Engineer: Which surface of the target does the binder cover?

Analyst: The target is a DUF5634 family protein from Bacillales. The 94-residue minibinder lays its first helix across a sheet whose nonpolar side chains are bordered by glutamates, while a strand near its C-terminus pairs with the sheet's edge, beside a target helix. All structures and binding changes here are predictions, not measurements.

Engineer: The target sequence is MEFQSREEVIRDLQKQMPSIMDEFDVEEIGVYEEEGEGNHYYMGYTVRKNGHVYMINTPYVKNDKKELTQAEETWTIQEEEGESKGYRSLNEVFQKINEKTLH

The starting binder is LRREKRLVFILAMLLDIALERGDPEAARKYTRKGIAVAKKVLAKATEPDDRQFFSDTLAFLEEVDREGGVDGEEFEDFFEYVMDFVFHGRLRRN

The two are predicted to dock like this:
């Protein structure tokens, strides 16, 4: 289990944005973070795709030094109508998003 | 509460899209839904930065609803305020 500073995690997420945008044909992407209850923390992206908006996130835990490690390797998708959990990769996230935009 | 905060951000972005497309019915829908959710957030929020942000957001959305719209420059200023609160950097295609 490897802990990183908050700034290192943000930087890693920012570095992936161009690849995510190109691979999944995203119109707009931004990194966001959110404190959770206790030592939990959530980080991820807000994306705009085909006129829809999704916030996708994965959970982290922080230690006494406020360093972060991923709590689970799972993603949650939230949109206007609700949220769904349990996606094991960004590929799974965007497969689900693509299903919604085709209907 | 976190879910409600995220929903306000989503609604602000959906409002931006509705205005880009010239869809006043969608814009009114997202404005009114945003008002309702922002009120729920403020009823429970304790963090000062959250209270200030969601109070400002609520006041703006109430103005949009009351006036039946908002000029493009005023909305752009509000939208940048929201984006600066939410993101650590963002990318957009032309």
């Amino acid at each position: 289990m490897e802990f990183q500073s908050r700034e290192e995690v943000i930087r890693d997420l920012q570095k992936q944005m161009p690849s995510i945008m190109d691979e999944f044909d995203v119109e707009e992407i931004g990194v966001y973070e959110e404190e959770g209850e206790g030592n939990h923390y959530y980080m991820g992206y807000t994306v705009r795709k085909n006129g829809h908006v999704y916030m996708i996130n994965t959970p982290y835990v922080k230690n006494d030094k406020k360093e972060l490690t991923q709590a689970e390797e799972t993603w949650t998708i939230q949109e206007e109508e609700g949220e769904s959990k349990g996606y094991r990769s960004l590929n799974e996230v965007f497969q689900k998003i693509n299903e919604k935009t085709l209907h | 509460l976190r879910r409600e905060k995220r929903l306000v951000f989503i609604l602000a972005m959906l409002l931006d899209i509705a205005l880009e497309r010239g869809d006043p019915e969608a814009a009114r829908k997202y404005t009114r839904k945003g008002i309702a959710v922002a009120k729920k957030v403020l009823a429970k929020a304790t963090e000062p930065d959250d209270r200030q942000f969601f109070s400002d957001t609520l006041a703006f959305l109430e103005e949009v609803d009351r006036e039946g719209g908002v000029d493009g420059e005023e909305f752009e200023d509000f939208f940048e305020y929201v984006m600066d609160f939410v993101f650590h950097g963002r990318l957009r295609r032309n």

What does p.Phe9Pro + p.Leu11Ala + p.His88Gln do to the binder?

Analyst: It is predicted to diminish binding relative to the parent sequence, meaning the best design so far, which changes only when a variant beats it. Binder positions 9 and 11 lose target Met55 and Glu80, respectively, while Gln88 keeps most of the histidine's contacts. Proline may disturb the helix, though its effect is not isolated.

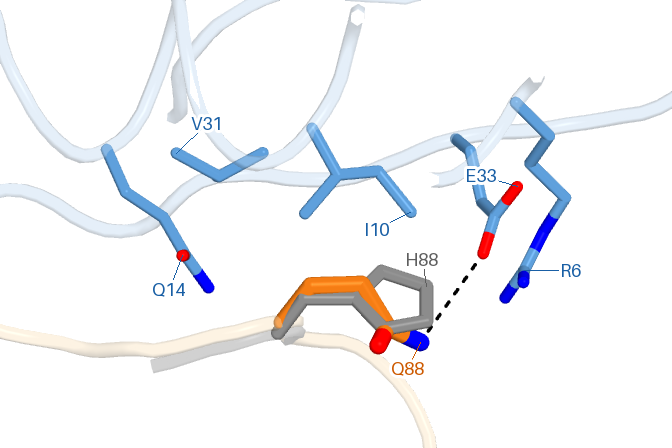
The edit p.His88Gln, old side chain gray and new orange, with target Ile10, Gln14, Val31 and Glu33 in blue. Dashes in these pictures mark polar contacts in a single prediction; a bond that most other predictions lack is treated as absent in the text.

Engineer: What about p.Arg90Gly?

Analyst: Predicted affinity falls. Arg90, on the binder strand, forms a salt bridge with target Glu28, whereas glycine only grazes target Met17, Ile29 and Gly30. Losing the charge pair is a likely cause.

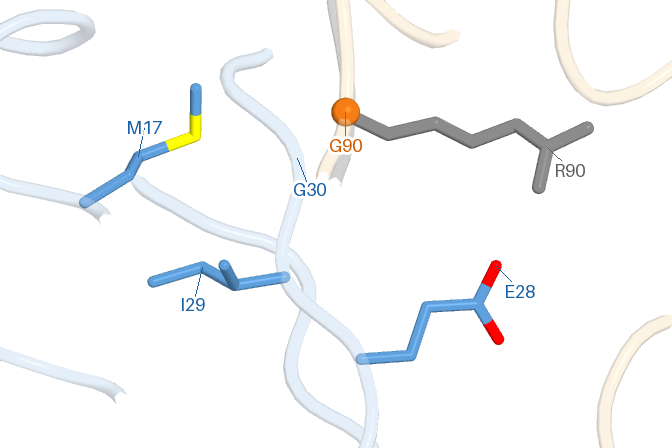
The edit p.Arg90Gly with target Met17, Glu28, Ile29 and Gly30.

Engineer: And p.Ile10Thr?

Analyst: This variant is expected to be a much weaker binder, with no reliable bound arrangement. From the first helix, binder Ile10 nestles against target Val53, Met55, Gln78, Glu79 and Glu80. Smaller, polar threonine probably fills that partly greasy patch poorly.

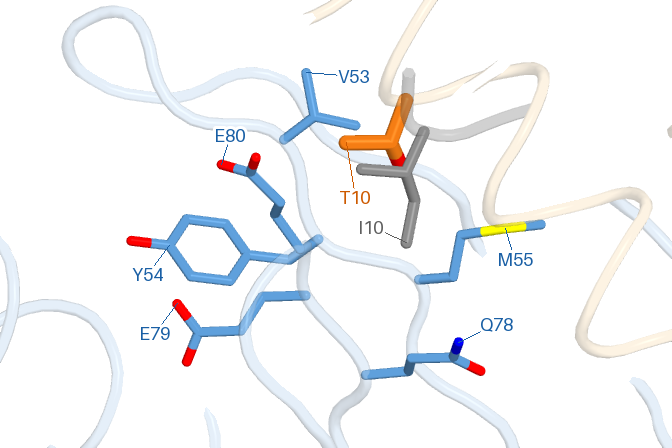
The edit p.Ile10Thr, overlaid on the parent pose, with target Val53, Met55 and Gln78.

Engineer: How does p.Arg2Lys + p.Glu20Gln + p.Phe87Lys fare?

Analyst: It comes out far behind in the prediction and cannot be placed with confidence. In the parent sequence, Arg2 and Glu20 form salt bridges with target Glu34 and Arg48, and binder loop residue Phe87 rests on target Gly30, Tyr32 and Thr46. Any of the edits could be responsible.

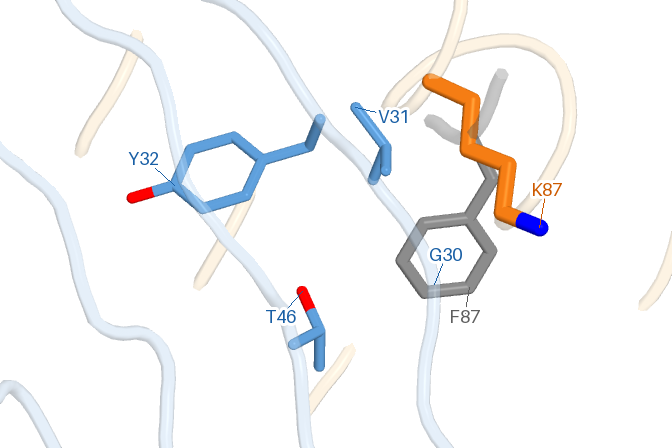
The edit p.Phe87Lys, overlaid on the parent pose, with target Gly30, Tyr32 and Thr46.

Engineer: What happens with p.Arg2Ile + p.Arg6Glu?

Analyst: Predicted affinity falls sharply, and no dependable complex emerges. Both binder arginines normally pair with target Glu34, and Arg6 also pairs with target Glu83. Removing two positive charges and adding a negative one plausibly turns attraction into repulsion.

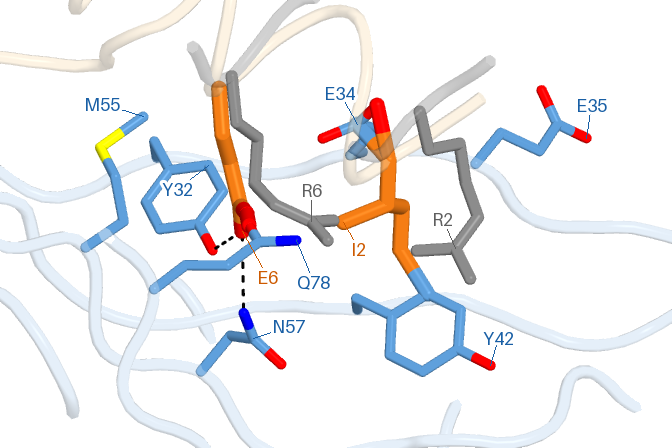
The edits p.Arg2Ile + p.Arg6Glu with target Tyr32, Glu34, Tyr42 and Gln78.

Engineer: And p.Glu20Ile?

Analyst: It is predicted to diminish binding. Binder Glu20, on the first helix, pairs with target Arg48, but isoleucine finds no lasting partner. The bridge from binder Arg93 to target Asp22 also disappears. An acid seems to suit position 20.

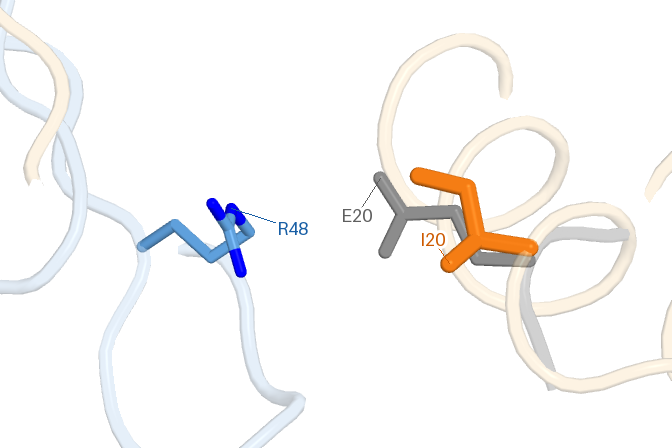
The edit p.Glu20Ile with target Arg48.

Engineer: What of p.Arg6Leu + p.Leu14Glu + p.Glu20Gln?

Analyst: The variant is expected to be a far weaker binder, and its placement is uncertain. It removes the charges behind the salt bridges of binder Arg6 and Glu20. It also puts an acid where binder Leu14 meets target Val53 and Glu80, which may add repulsion.

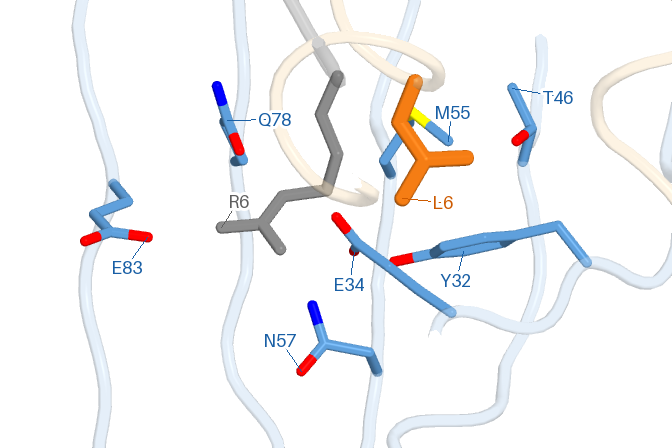
The edit p.Arg6Leu, overlaid on the parent pose, with target Glu34, Met55 and Glu83.

Engineer: How about p.Arg6Trp + p.Phe87Ile + p.His88Met?

Analyst: Predicted affinity drops steeply, leaving no trustworthy pose. Tryptophan cannot reproduce the salt bridges of binder Arg6, isoleucine lacks the ring of binder Phe87, and methionine is a poor substitute for the histidine that hydrogen-bonds to target Glu33. Their separate costs are unknown.

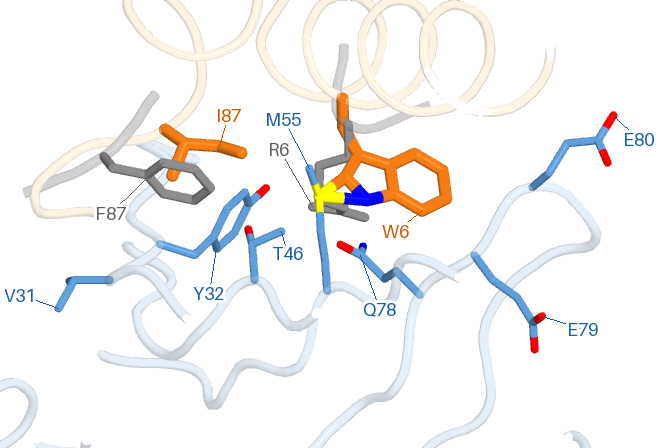
The edits p.Arg6Trp + p.Phe87Ile with target Tyr32, Thr46, Met55 and Gln78.

Engineer: What does p.Arg2Ala + p.Leu91Lys do?

Analyst: It is predicted to diminish binding greatly. Alanine gives up the bridge to target Glu34. Binder Leu91 sits against target Met17, Pro18 and Met21 and shares a backbone hydrogen bond with target Ile29; lysine holds none of these. Charge probably suits that nonpolar patch badly, although both edits may contribute.

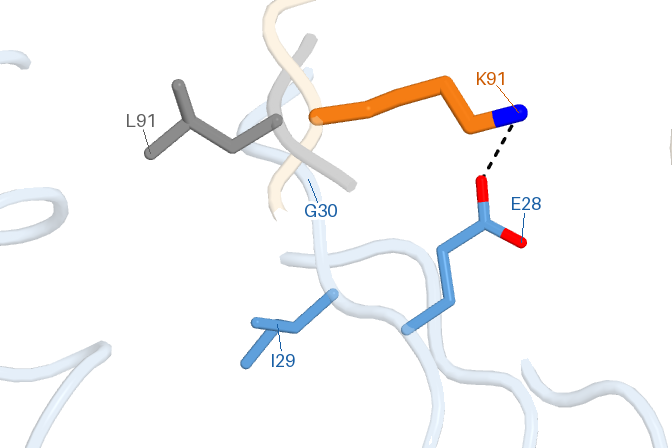
The edit p.Leu91Lys, with the old binder overlaid on the new pose, beside target Glu28, Ile29 and Gly30.

Engineer: And p.Thr57Ile?

Analyst: Predicted affinity rises, and this becomes the parent sequence. Position 57, in the binder's third helix, has no persistent target contact before or after, so contacts do not explain the gain. Isoleucine might stabilize the binder's own fold.

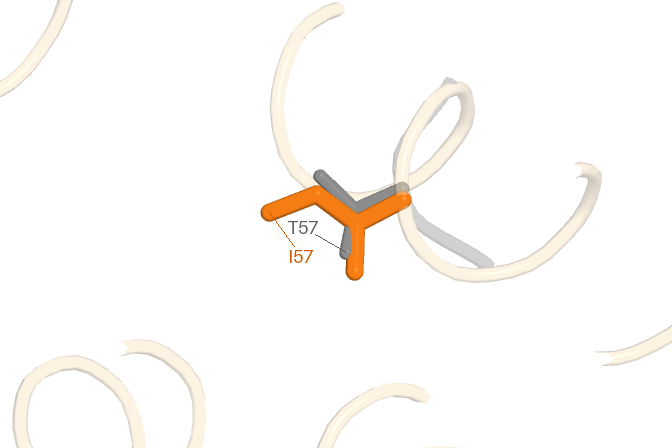
The edit p.Thr57Ile, with no target residue close enough to draw.

Engineer: How does p.Phe9Tyr + p.Phe87Glu fare?

Analyst: It is predicted to boost binding, so both edits are kept. Binder Tyr9 lies against target Met55, as phenylalanine does. Binder Glu87 retains target Gly30 and Thr46, adds Val31 and hydrogen-bonds to Thr46. That bond may help, but neither edit is tested alone. Binder Asp16 now sits near the like-charged target Glu28.

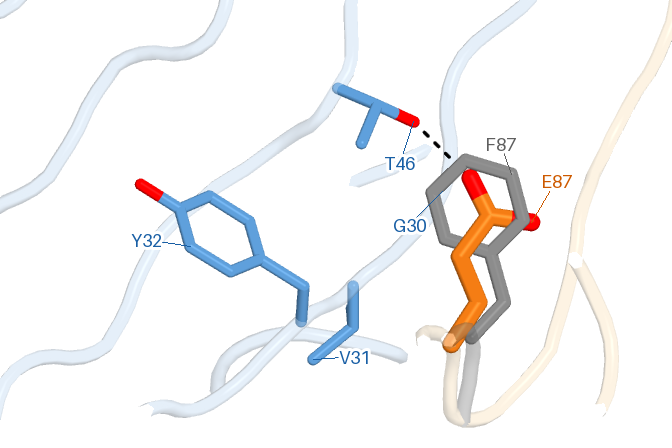
The edit p.Phe87Glu with target Gly30, Val31, Tyr32 and Thr46.

Engineer: What about p.Arg3Tyr + p.Ile17Glu + p.Arg90Leu?

Analyst: It comes out behind in the prediction. Binder Tyr3 adds contact with target Gly82, and binder Glu17 trades packing for a bridge to target Arg48. However, binder Leu90 touches target Glu28 without pairing charges, and binder Arg6 loses its bridge to target Glu83. The losses apparently outweigh the gains.

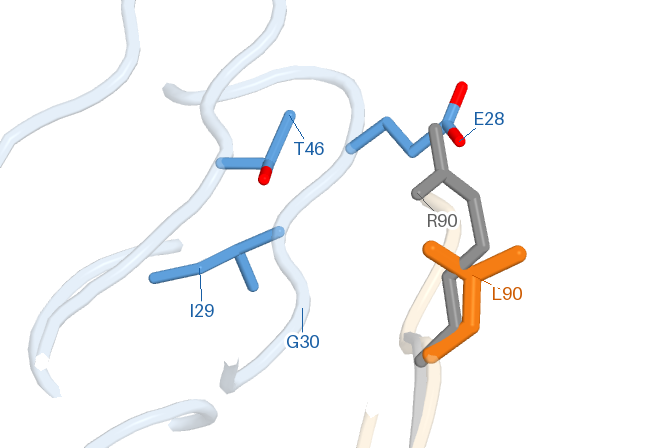
The edit p.Arg90Leu with target Glu28, Ile29, Gly30 and Thr46.

Engineer: And p.Tyr9Phe + p.Ala12Val + p.Glu87Phe?

Analyst: Predicted affinity is about level, so the parent sequence stays. Binder Phe9 still meets target Met55, binder Val12 has no regular target partner, and Phe87 packs without the hydrogen bond to target Thr46. Since this reverses both recently kept edits, that bond looks dispensable, and the contacts leave their earlier gain unexplained.

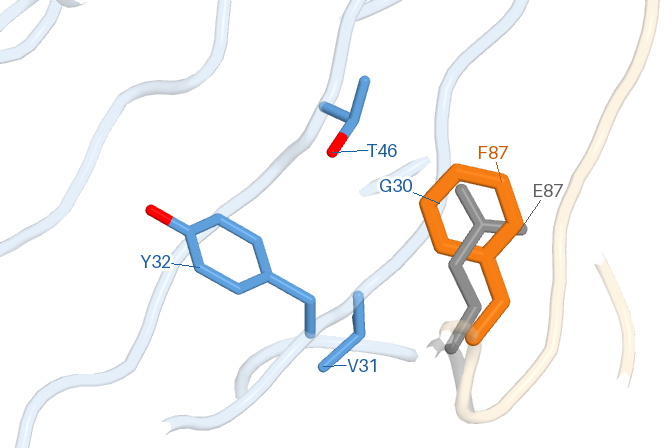
The edit p.Glu87Phe with target Gly30, Tyr32 and Thr46.

Engineer: What happens with p.Glu87Asn + p.Gly89Tyr + p.Arg93Val?

Analyst: It roughly ties in the prediction and is not adopted. Binder Asn87 still hydrogen-bonds to target Thr46, and binder Tyr89 adds packing against target Ile10, Gln14 and Met17. Binder Val93 keeps the backbone pairing with target Glu27 but loses the arginine's links to target Asp25 and Val26. These changes may cancel.

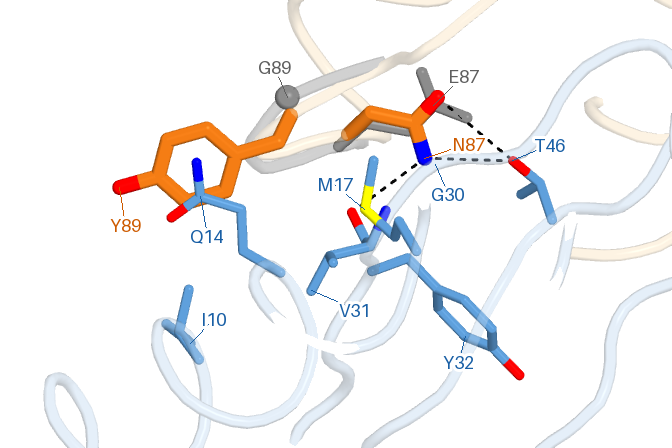
The edits p.Glu87Asn + p.Gly89Tyr with target Ile10, Gln14, Met17, Val31 and Thr46.

Engineer: What does p.Ile10Thr do in the current parent sequence?

Analyst: It is again expected to be a weaker binder, though this time a pose is available. Of the isoleucine's partners, threonine keeps only target Glu80, losing Val53, Met55, Gln78 and Glu79. That supports the inference that this site needs nonpolar bulk.

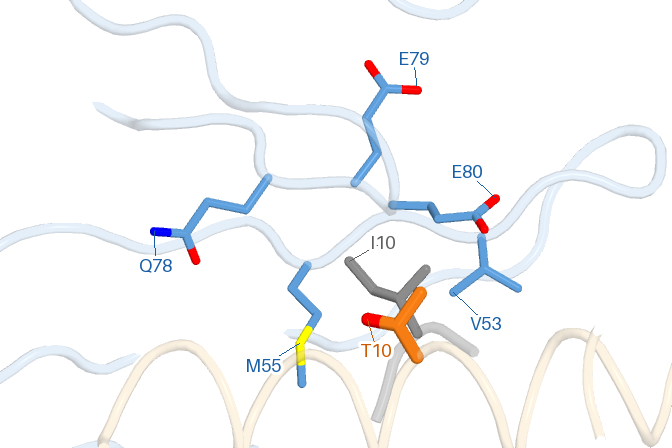
The edit p.Ile10Thr with target Val53, Met55, Gln78, Glu79 and Glu80.

Engineer: How about p.Arg6Phe + p.Arg92His?

Analyst: Predicted affinity falls. Binder Phe6 preserves the arginine's packing but loses its bridges to target Glu34 and Glu83 and its hydrogen bond to target Gln78. Binder His92 replaces a bridge to target Glu28 with a hydrogen bond. Both edits remove positive charge, suggesting that packing alone serves this acidic surface less well.

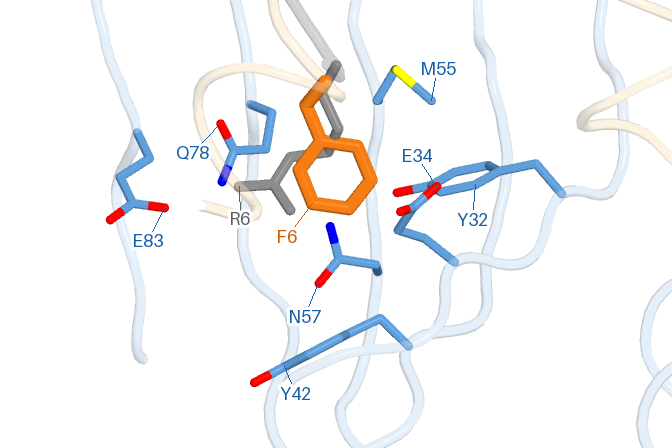
The edit p.Arg6Phe with target Tyr32, Glu34, Met55, Gln78 and Glu83.

Engineer: And p.Asp16Arg + p.Asp56Glu + p.Val86Ile?

Analyst: It comes out ahead in the prediction, and all three edits enter the parent sequence. Binder Arg16 turns a like-charge encounter with target Glu28 into a salt bridge, despite lying near target Arg48. In the binder's fourth helix, where valine only skims the target, Ile86 leans on target Tyr32 and forms a backbone hydrogen bond with target Glu33. Binder position 56 stays off the interface. The changes at 16 and 86 are plausible contributors, but neither is isolated.

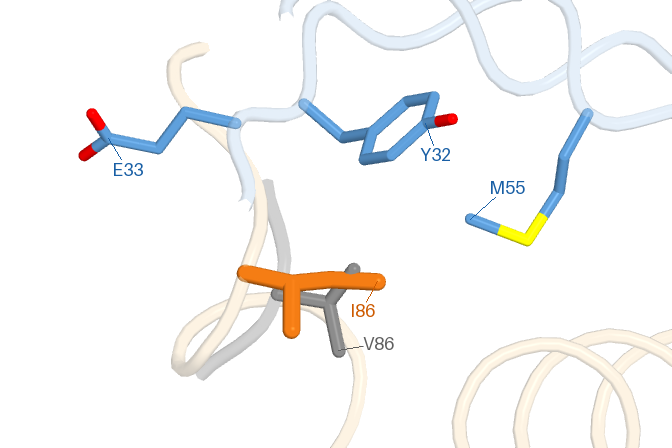
The edit p.Val86Ile with target Tyr32, Glu33 and Met55.

Engineer: What of p.Leu14Phe + p.Glu87Lys?

Analyst: A much weaker binder is expected, with no convincing docked structure. Phenylalanine may crowd the space binder Leu14 occupies against target Val53 and Glu80, while lysine may fit poorly where binder Glu87 bonds to target Thr46. Both variants containing Lys87 fare badly, but each carries other edits.

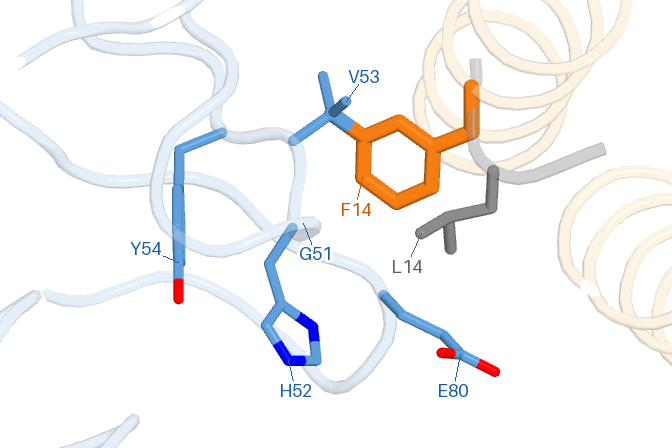
The edit p.Leu14Phe with target Gly51, Val53 and Glu80.

Engineer: And p.Arg90His?

Analyst: It is predicted to diminish binding severely. In this parent sequence, Arg90 bridges to target Glu28 and hydrogen-bonds to target Thr46, whereas histidine only rests against target Ile29. Binder Ile86 also loses its backbone bond to target Glu33. Shorter and mostly neutral, histidine probably lacks both the reach and the charge.

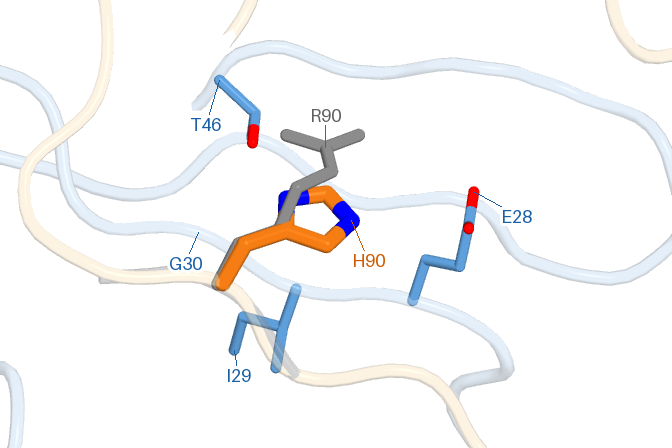
The edit p.Arg90His with target Glu28, Ile29, Gly30 and Thr46.

Engineer: Which design is best overall?

Analyst: The one carrying p.Phe9Tyr + p.Asp16Arg + p.Asp56Glu + p.Thr57Ile + p.Val86Ile + p.Phe87Glu. It comes out far ahead of the start in the prediction, with a confidently modelled interface.

Its sequence is LRREKRLVYILAMLLRIALERGDPEAARKYTRKGIAVAKKVLAKATEPDDRQFFSEILAFLEEVDREGGVDGEEFEDFFEYVMDFIEHGRLRRN

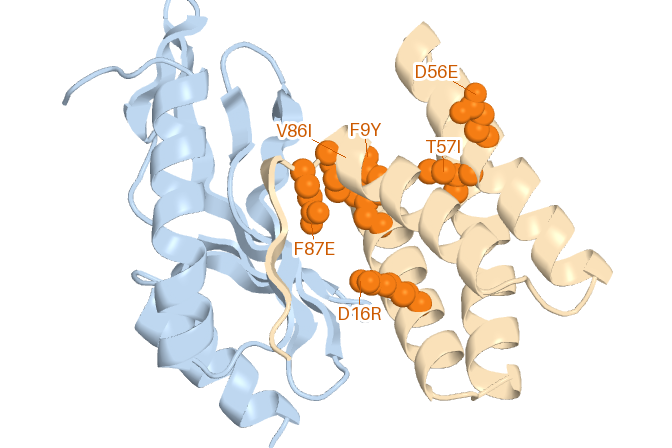
The whole final complex, target pale blue and binder pale orange, with side chains that differ from the start as orange spheres.

Engineer: What does this target want from a binder?

Analyst: On the binder's first helix, the predictions favor a nonpolar center flanked by matching charges. Ile10, alongside Met13, Leu14 and an aromatic residue at 9, covers target Val53 and Met55. Binder Arg6 meets target Glu34 and Glu83, binder Arg16 meets target Glu28, and binder Glu20 meets target Arg48.

Along the binder strand, they favor intact backbone pairing, Arg90 facing target Glu28, and nonpolar Leu91 against the target helix. Binder Ile57 helps without a steady target contact, and Ile86 belongs to a favored combination. Binder position 87 appears to accommodate glutamate, phenylalanine or asparagine.

Single edits argue most directly against a small polar residue at binder position 10, or losing the charge at 20 or 90. With less certainty, because the edits come in groups, the predictions also disfavor replacing binder Arg6, proline at 9, an acid or bulky ring at 14, and lysine at 87 or 91.